# A helical minibinder against a Bacillaceae DUF1885 protein

The binder covered a surface formed by two target helices, their neighboring loops and a stretch of strand, where aromatic and aliphatic side chains mixed with lysines. The target was a DUF1885 domain-containing protein from Bacillaceae, possibly one domain of it, and the binder was a 64-residue miniprotein with three helices.

Target sequence: MGQHASIVMNDREPISLEIIYKYIDYYKGITAKTGEQLGWEYSETAFPYEICQEHERLLILRSVQPGFNHIYIGIIQSEDESAEAVQIYLPASSAHGDKGKANELCKFLAKKMKGELHLFNGKVMRFT

Starting binder: LKEYLLNMLENTDKREIEKSPEEVLSEMRGLMDYAKKHGYGIESFSMVISYAALALFFYEEKHQ

All structures and outcomes here were computed, and none was confirmed by experiment. Each candidate carried mutations in the best binder so far, called the template, and was compared with it.

## 1. Ile17, Phe57 and Phe58

The first candidate changed Ile17 to Leu, Phe57 to Ala and Phe58 to Leu. Its predicted affinity was far lower than the template's, and it could not be placed reliably on the target. In helix 3, Phe57 had rested against target Tyr26, Ile30, Phe108, Lys111 and Lys112, and Phe58 against Lys107, Lys111 and Phe127. Loop residue Ile17 had no lasting contact. Removing both rings probably cost hydrophobic burial, though no mutation was isolated.

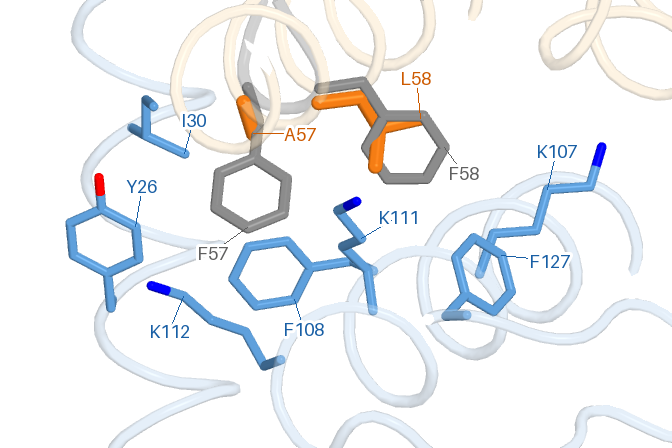
Binder Phe57 to Ala and Phe58 to Leu near target Tyr26, Phe108 and Phe127, with old side chains gray, new ones orange and target residues blue. The close-ups each come from a single predicted structure, whose polar contacts are dashed; only those that persist from model to model count as bonds in the text.

## 2. Leu54

The thing to know about Leu54 to Tyr is that it greatly weakened the predicted interaction, leaving no dependable model of the complex. This helix 3 leucine had fitted against target Glu104, Lys107 and Phe108. A rigid ring with a polar tip may have been too large for that space.

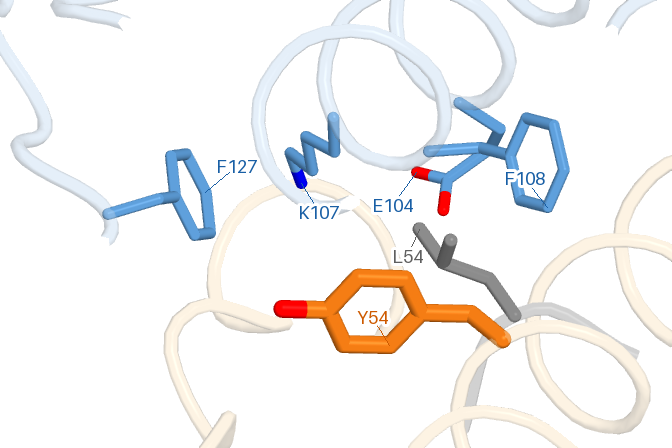
Binder Leu54 to Tyr beside target Glu104, Lys107 and Phe108.

## 3. Leu9

In terms of predicted binding, Leu9 to Ala was an improvement, and it became the template. Alanine kept both the contact with target Glu104 and the backbone hydrogen bond to Lys107, while binder Met47 newly reached target Gly100. The smaller side chain perhaps let helix 1 settle more comfortably.

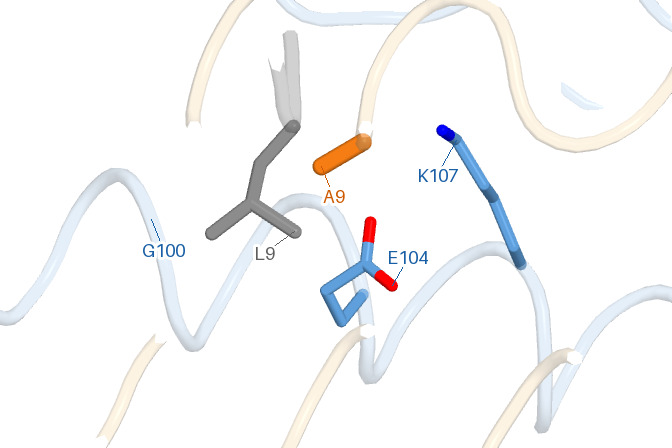
Binder Leu9 to Ala beside target Gly100, Glu104 and Lys107.

## 4. Lys14, Met32 and Ala35

Together, Lys14 to Tyr, Met32 to Ile and Ala35 to Met greatly improved predicted binding, and all were carried forward. Loop residue Lys14 had lacked a stable partner, whereas tyrosine hydrogen-bonded to target Glu104 and lay against Lys107. In helix 2, position 32 traded target Trp40 for Leu38, and position 35 remained off the interface. Replacing a positive charge near a target lysine was plausibly helpful, but credit belonged to the set.

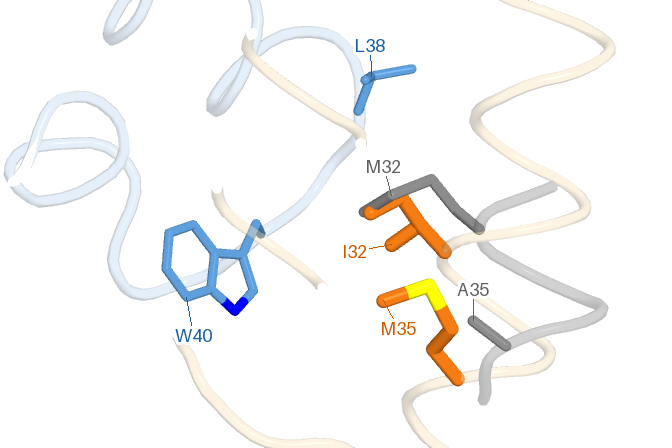
Binder Met32 to Ile and Ala35 to Met, with target Leu38 and Trp40.

## 5. Ile49, Ala53 and Phe57

Seemingly, the variant with Ile49 to Ser, Ala53 to Ser and Phe57 to Trp had lower predicted affinity than the template. Ile49 had nestled among target Thr34, Gly35, Trp40 and Ala46. Serine kept Trp40 and hydrogen-bonded to the backbone of Thr31 and Gly35. Binder Ser53 added a hydrogen bond to target Thr34, and binder Trp57 lost target Tyr26. The new polar contacts may not have repaid the lost packing.

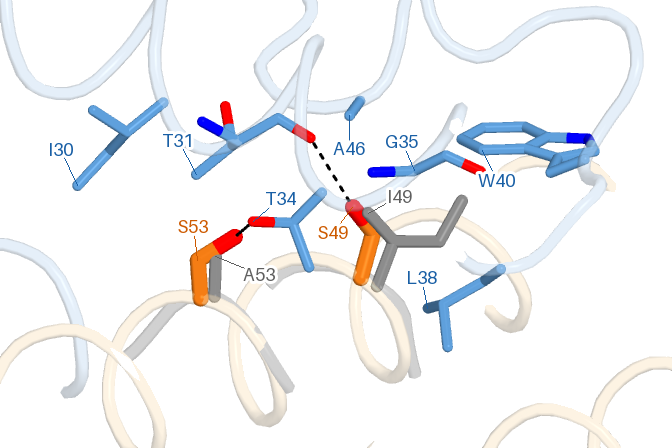
Binder Ile49 to Ser and Ala53 to Ser near target Thr31, Thr34, Gly35 and Trp40.

## 6. Arg29

Arg29 to Ile left the predicted interaction essentially alone and was not kept. This helix 2 position lost its hydrogen bond to the backbone of target Gln37 but still touched Leu38, suggesting that the bond contributed little.

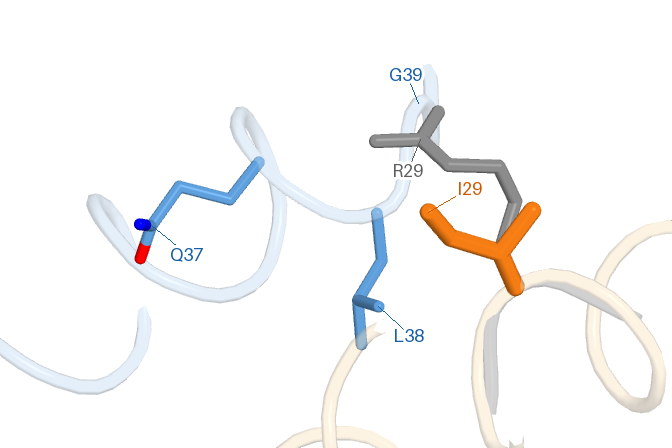
Binder Arg29 to Ile beside target Gln37 and Leu38.

## 7. Glu10, Leu25 and Phe45

For predicted binding, combining Glu10 to Asp, Leu25 to Phe and Phe45 to Tyr was a step backward. The shorter Asp10, in helix 1, hydrogen-bonded to target Asn103 but gave up the bonds to Lys107 and Asn121. Binder Phe25 added target Thr34 to its contacts with Gln37 and Leu38, while binder Tyr45 stayed on target Trp40. Lost reach at position 10 was one possible cause among the three changes.

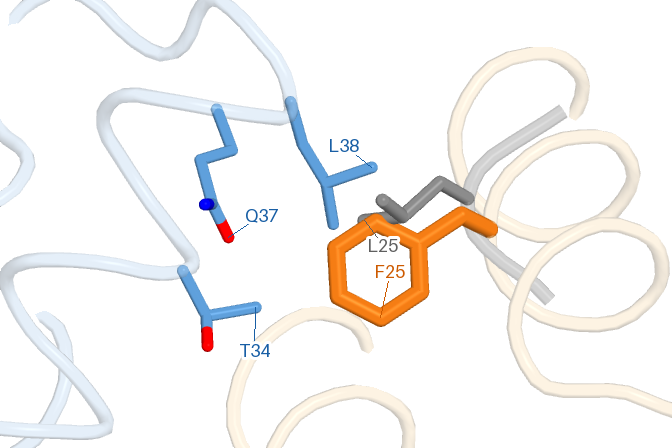
Binder Leu25 to Phe beside target Thr34, Gln37 and Leu38.

## 8. Phe58

Phe58 to Tyr had no clear effect on predicted binding, so the template stood. The ring remained against target Lys111 and Phe127, and tyrosine added a hydrogen bond to the backbone of Lys107. The site apparently tolerated a hydroxyl without rewarding it.

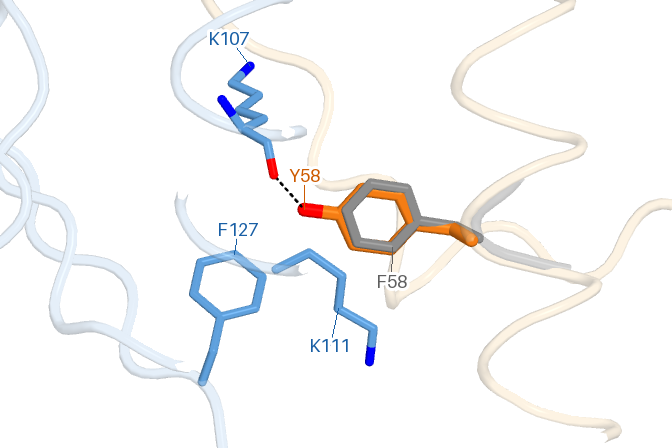
Binder Phe58 to Tyr beside target Lys107, Lys111 and Phe127.

## 9. Glu43

The Glu43 to Asp variant's predicted affinity was about the same as the template's, and it was set aside. From helix 3, aspartate still touched target Phe68 and hydrogen-bonded to His96, but no longer reached Gly97. That contact seemed dispensable.

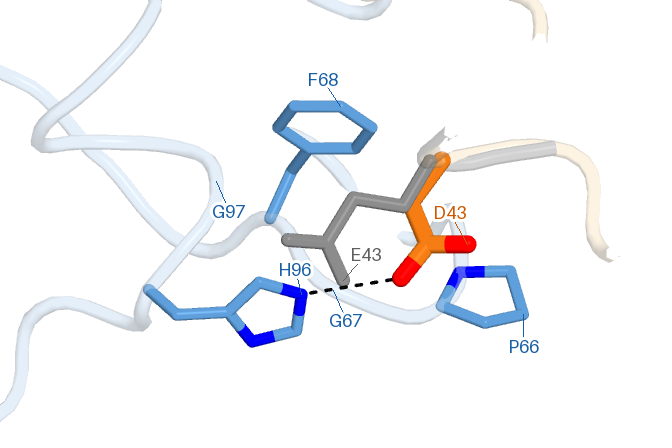
Binder Glu43 to Asp near target Phe68, His96 and Gly97.

## 10. Ala9, Ile32 and Met35

Ala9 to Leu, Ile32 to Val and Met35 to Ile together weakened the predicted interaction. The mutated positions kept their partners, with position 35 still having none. However, binder Leu6 lost target His96, and binder Glu10 lost target Asn103 and Lys107. Restoring leucine may have displaced helix 1, in keeping with candidate 3, although the other mutations could have contributed.

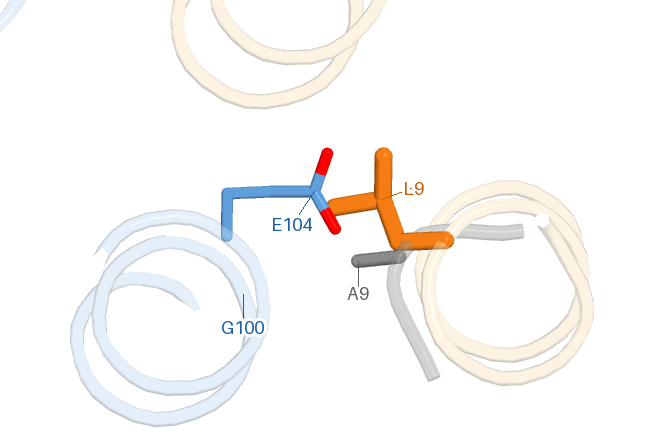
Binder Ala9 to Leu beside target Gly100 and Glu104.

## 11. Ala53

In terms of predicted binding, Ala53 to Leu was a step backward. Alanine had faced target Thr31 and Thr34, and leucine also reached Tyr27 and Ile30. Farther along helix 3, binder Glu43 lost its hydrogen bond to target His96, and binder Ser46 lost target Phe68. The added bulk may have shifted the helix.

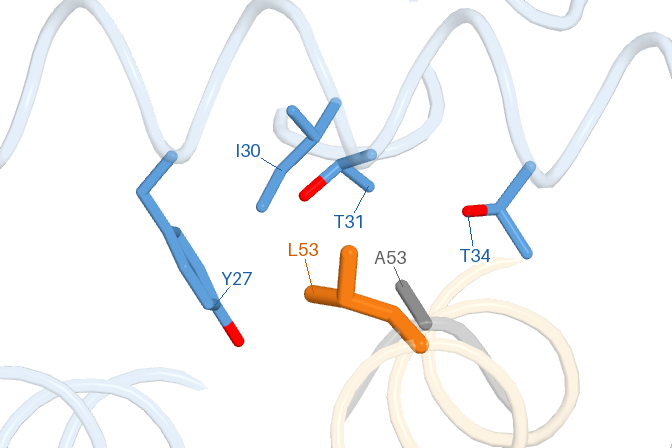
Binder Ala53 to Leu beside target Tyr27, Ile30, Thr31 and Thr34.

## 12. Ser44

Ser44 to Val improved predicted binding and entered the template. Neither side chain held a contact with the target. Neighboring Glu43 gained target Gly67 but lost its hydrogen bonds to His96 and Gly97. These contacts did not explain the gain, which might have come from packing within the binder.

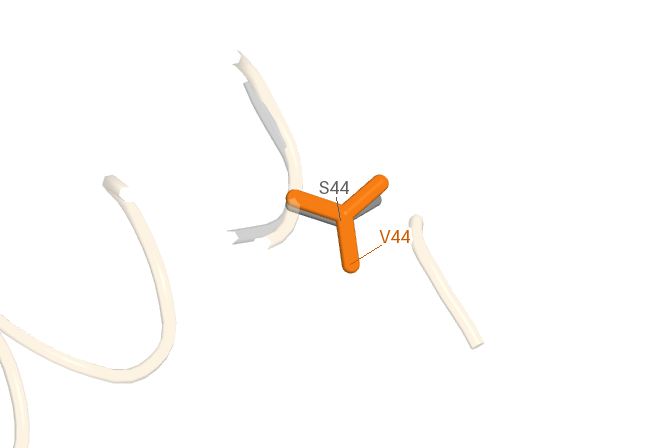
Binder Ser44 to Val, with no target residue close enough to be drawn.

## 13. Glu43

Seemingly, the Glu43 to Tyr variant matched the template in predicted affinity, and it was not adopted. Glutamate had lain against target Gly67 and Phe68. Tyrosine touched Phe68, His96 and Gly97 and hydrogen-bonded to His96. Together with the aspartate result, this suggested that neither size nor charge mattered much here.

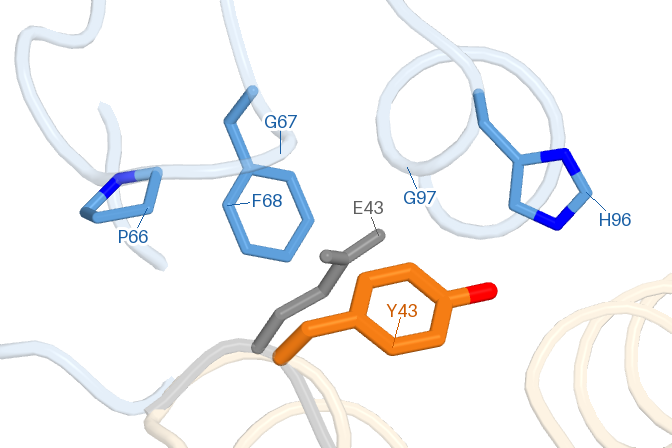
Binder Glu43 to Tyr near target Gly67, Phe68, His96 and Gly97.

## 14. Ala53

Ala53 to Asn left the predicted interaction about where it was, so alanine stayed. Alanine in this template touched only target Thr34, whereas asparagine also reached Ile30 and Thr31 and hydrogen-bonded to both threonines. Binder Ser50 lost its bond to target Lys101, and binder Leu54 lost target Phe108. Unlike leucine, asparagine may have offset the cost of its size through polar pairing.

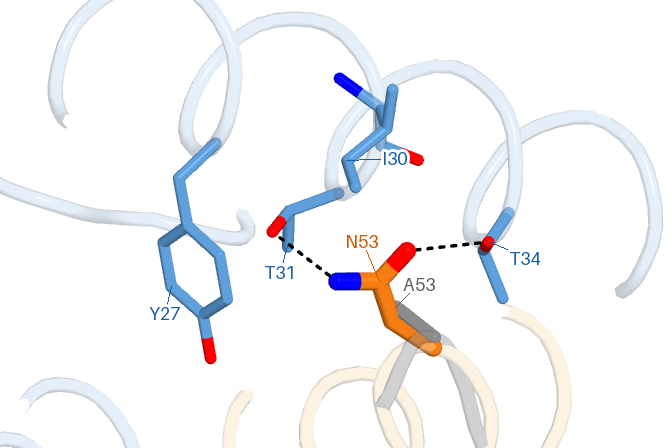
Binder Ala53 to Asn beside target Ile30, Thr31 and Thr34.

## 15. Arg15

For predicted binding, Arg15 to Gln was a loss relative to the template. Both loop residues hydrogen-bonded to the backbone of target Arg126 and lay against Phe127, so their contacts did not account for the difference. Arginine's charged, flat tip may have suited the carbonyl and ring better.

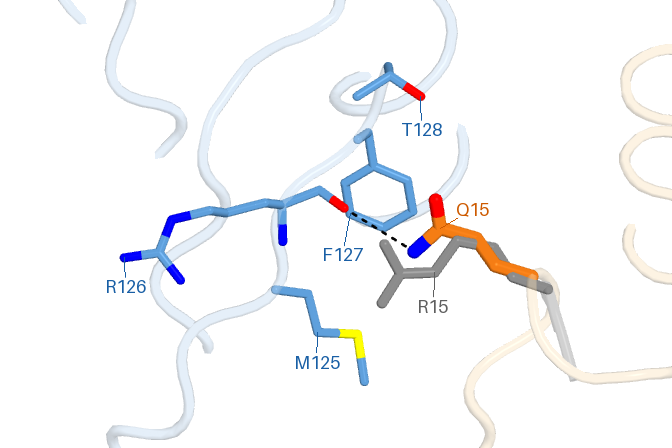
Binder Arg15 to Gln beside target Arg126 and Phe127.

## 16. Asp13

Asp13 to Thr greatly weakened predicted binding. Both residues touched target Met125, but binder Glu10 lost its backbone hydrogen bond to target Lys107, and binder Ser50 its bond to target Glu104. Binder Tyr14 gained contact with that glutamate. Aspartate often stabilizes turns, so the neutral, branched threonine may have reshaped this loop.

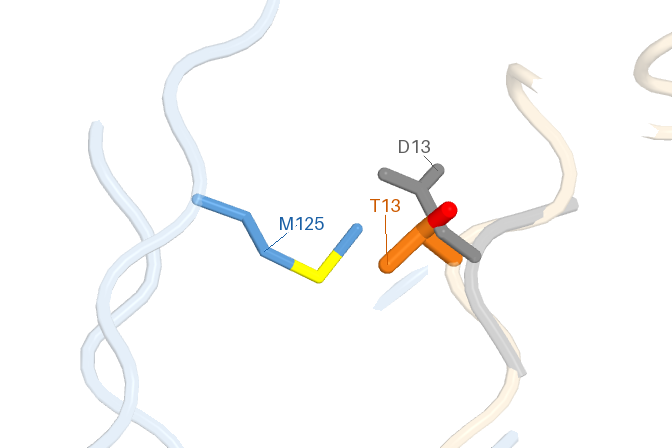
Binder Asp13 to Thr beside target Met125.

## 17. Ala53

The Ala53 to Tyr variant's predicted affinity was lower than the template's. The ring extended beyond target Thr34 to Tyr27, Ile30, Thr31 and Phe108, while binder Ile42, Glu43 and Ser46 lost target Trp40, Gly67 and Phe68, respectively. As with leucine, extra local contact appeared to unsettle the start of helix 3.

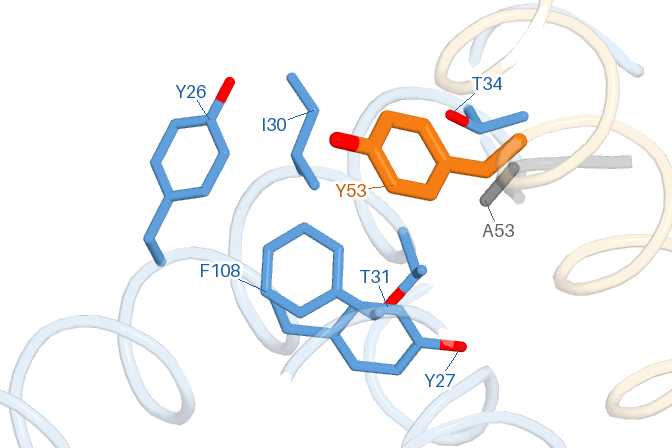
Binder Ala53 to Tyr among target Tyr27, Ile30, Thr31, Thr34 and Phe108.

## The resulting design

Candidate 12 was the best overall, with a confidently modelled interface and far better predicted binding than the start. It carried Leu9 to Ala, Lys14 to Tyr, Met32 to Ile, Ala35 to Met and Ser44 to Val.

Final binder: LKEYLLNMAENTDYREIEKSPEEVLSEMRGLIDYMKKHGYGIEVFSMVISYAALALFFYEEKHQ

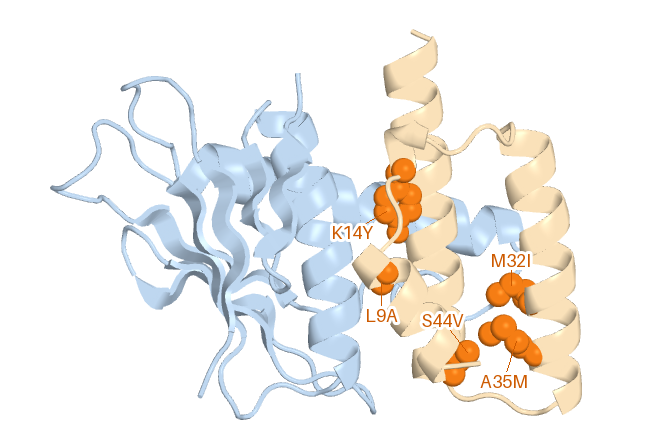
The final complex, with the target pale blue, the binder pale orange and side chains that differ from the start shown as orange spheres.

## What this target wanted

The predictions favored a hydrophobic face on binder helix 3: Ile49 near target Trp40, Leu54 against target Phe108, Phe57 among target Tyr26, Ile30 and Phe108, and Phe or Tyr at position 58 against target Phe127. Only positions 54 and 58 of these were tested singly. Binder Ser46 and Ser50 supplied hydrogen bonds to target Lys101, and Ala or Asn suited position 53.

Elsewhere, the predictions favored a small Ala9 near target Gly100, Asp13 and Arg15 along the target strand, and Val44 away from direct contact. Tyr14, beside target Lys107, was best retained with Ile32 and Met35, since they arrived together. Binder positions 29 and 43 tolerated the substitutions tried.

The predictions argued against Tyr at position 54, Leu or Tyr at 53, Thr at 13 and Gln at 15, and less directly against stripping the aromatic pair or making position 49 polar. Added contacts often brought no predicted gain, particularly when neighboring residues lost theirs.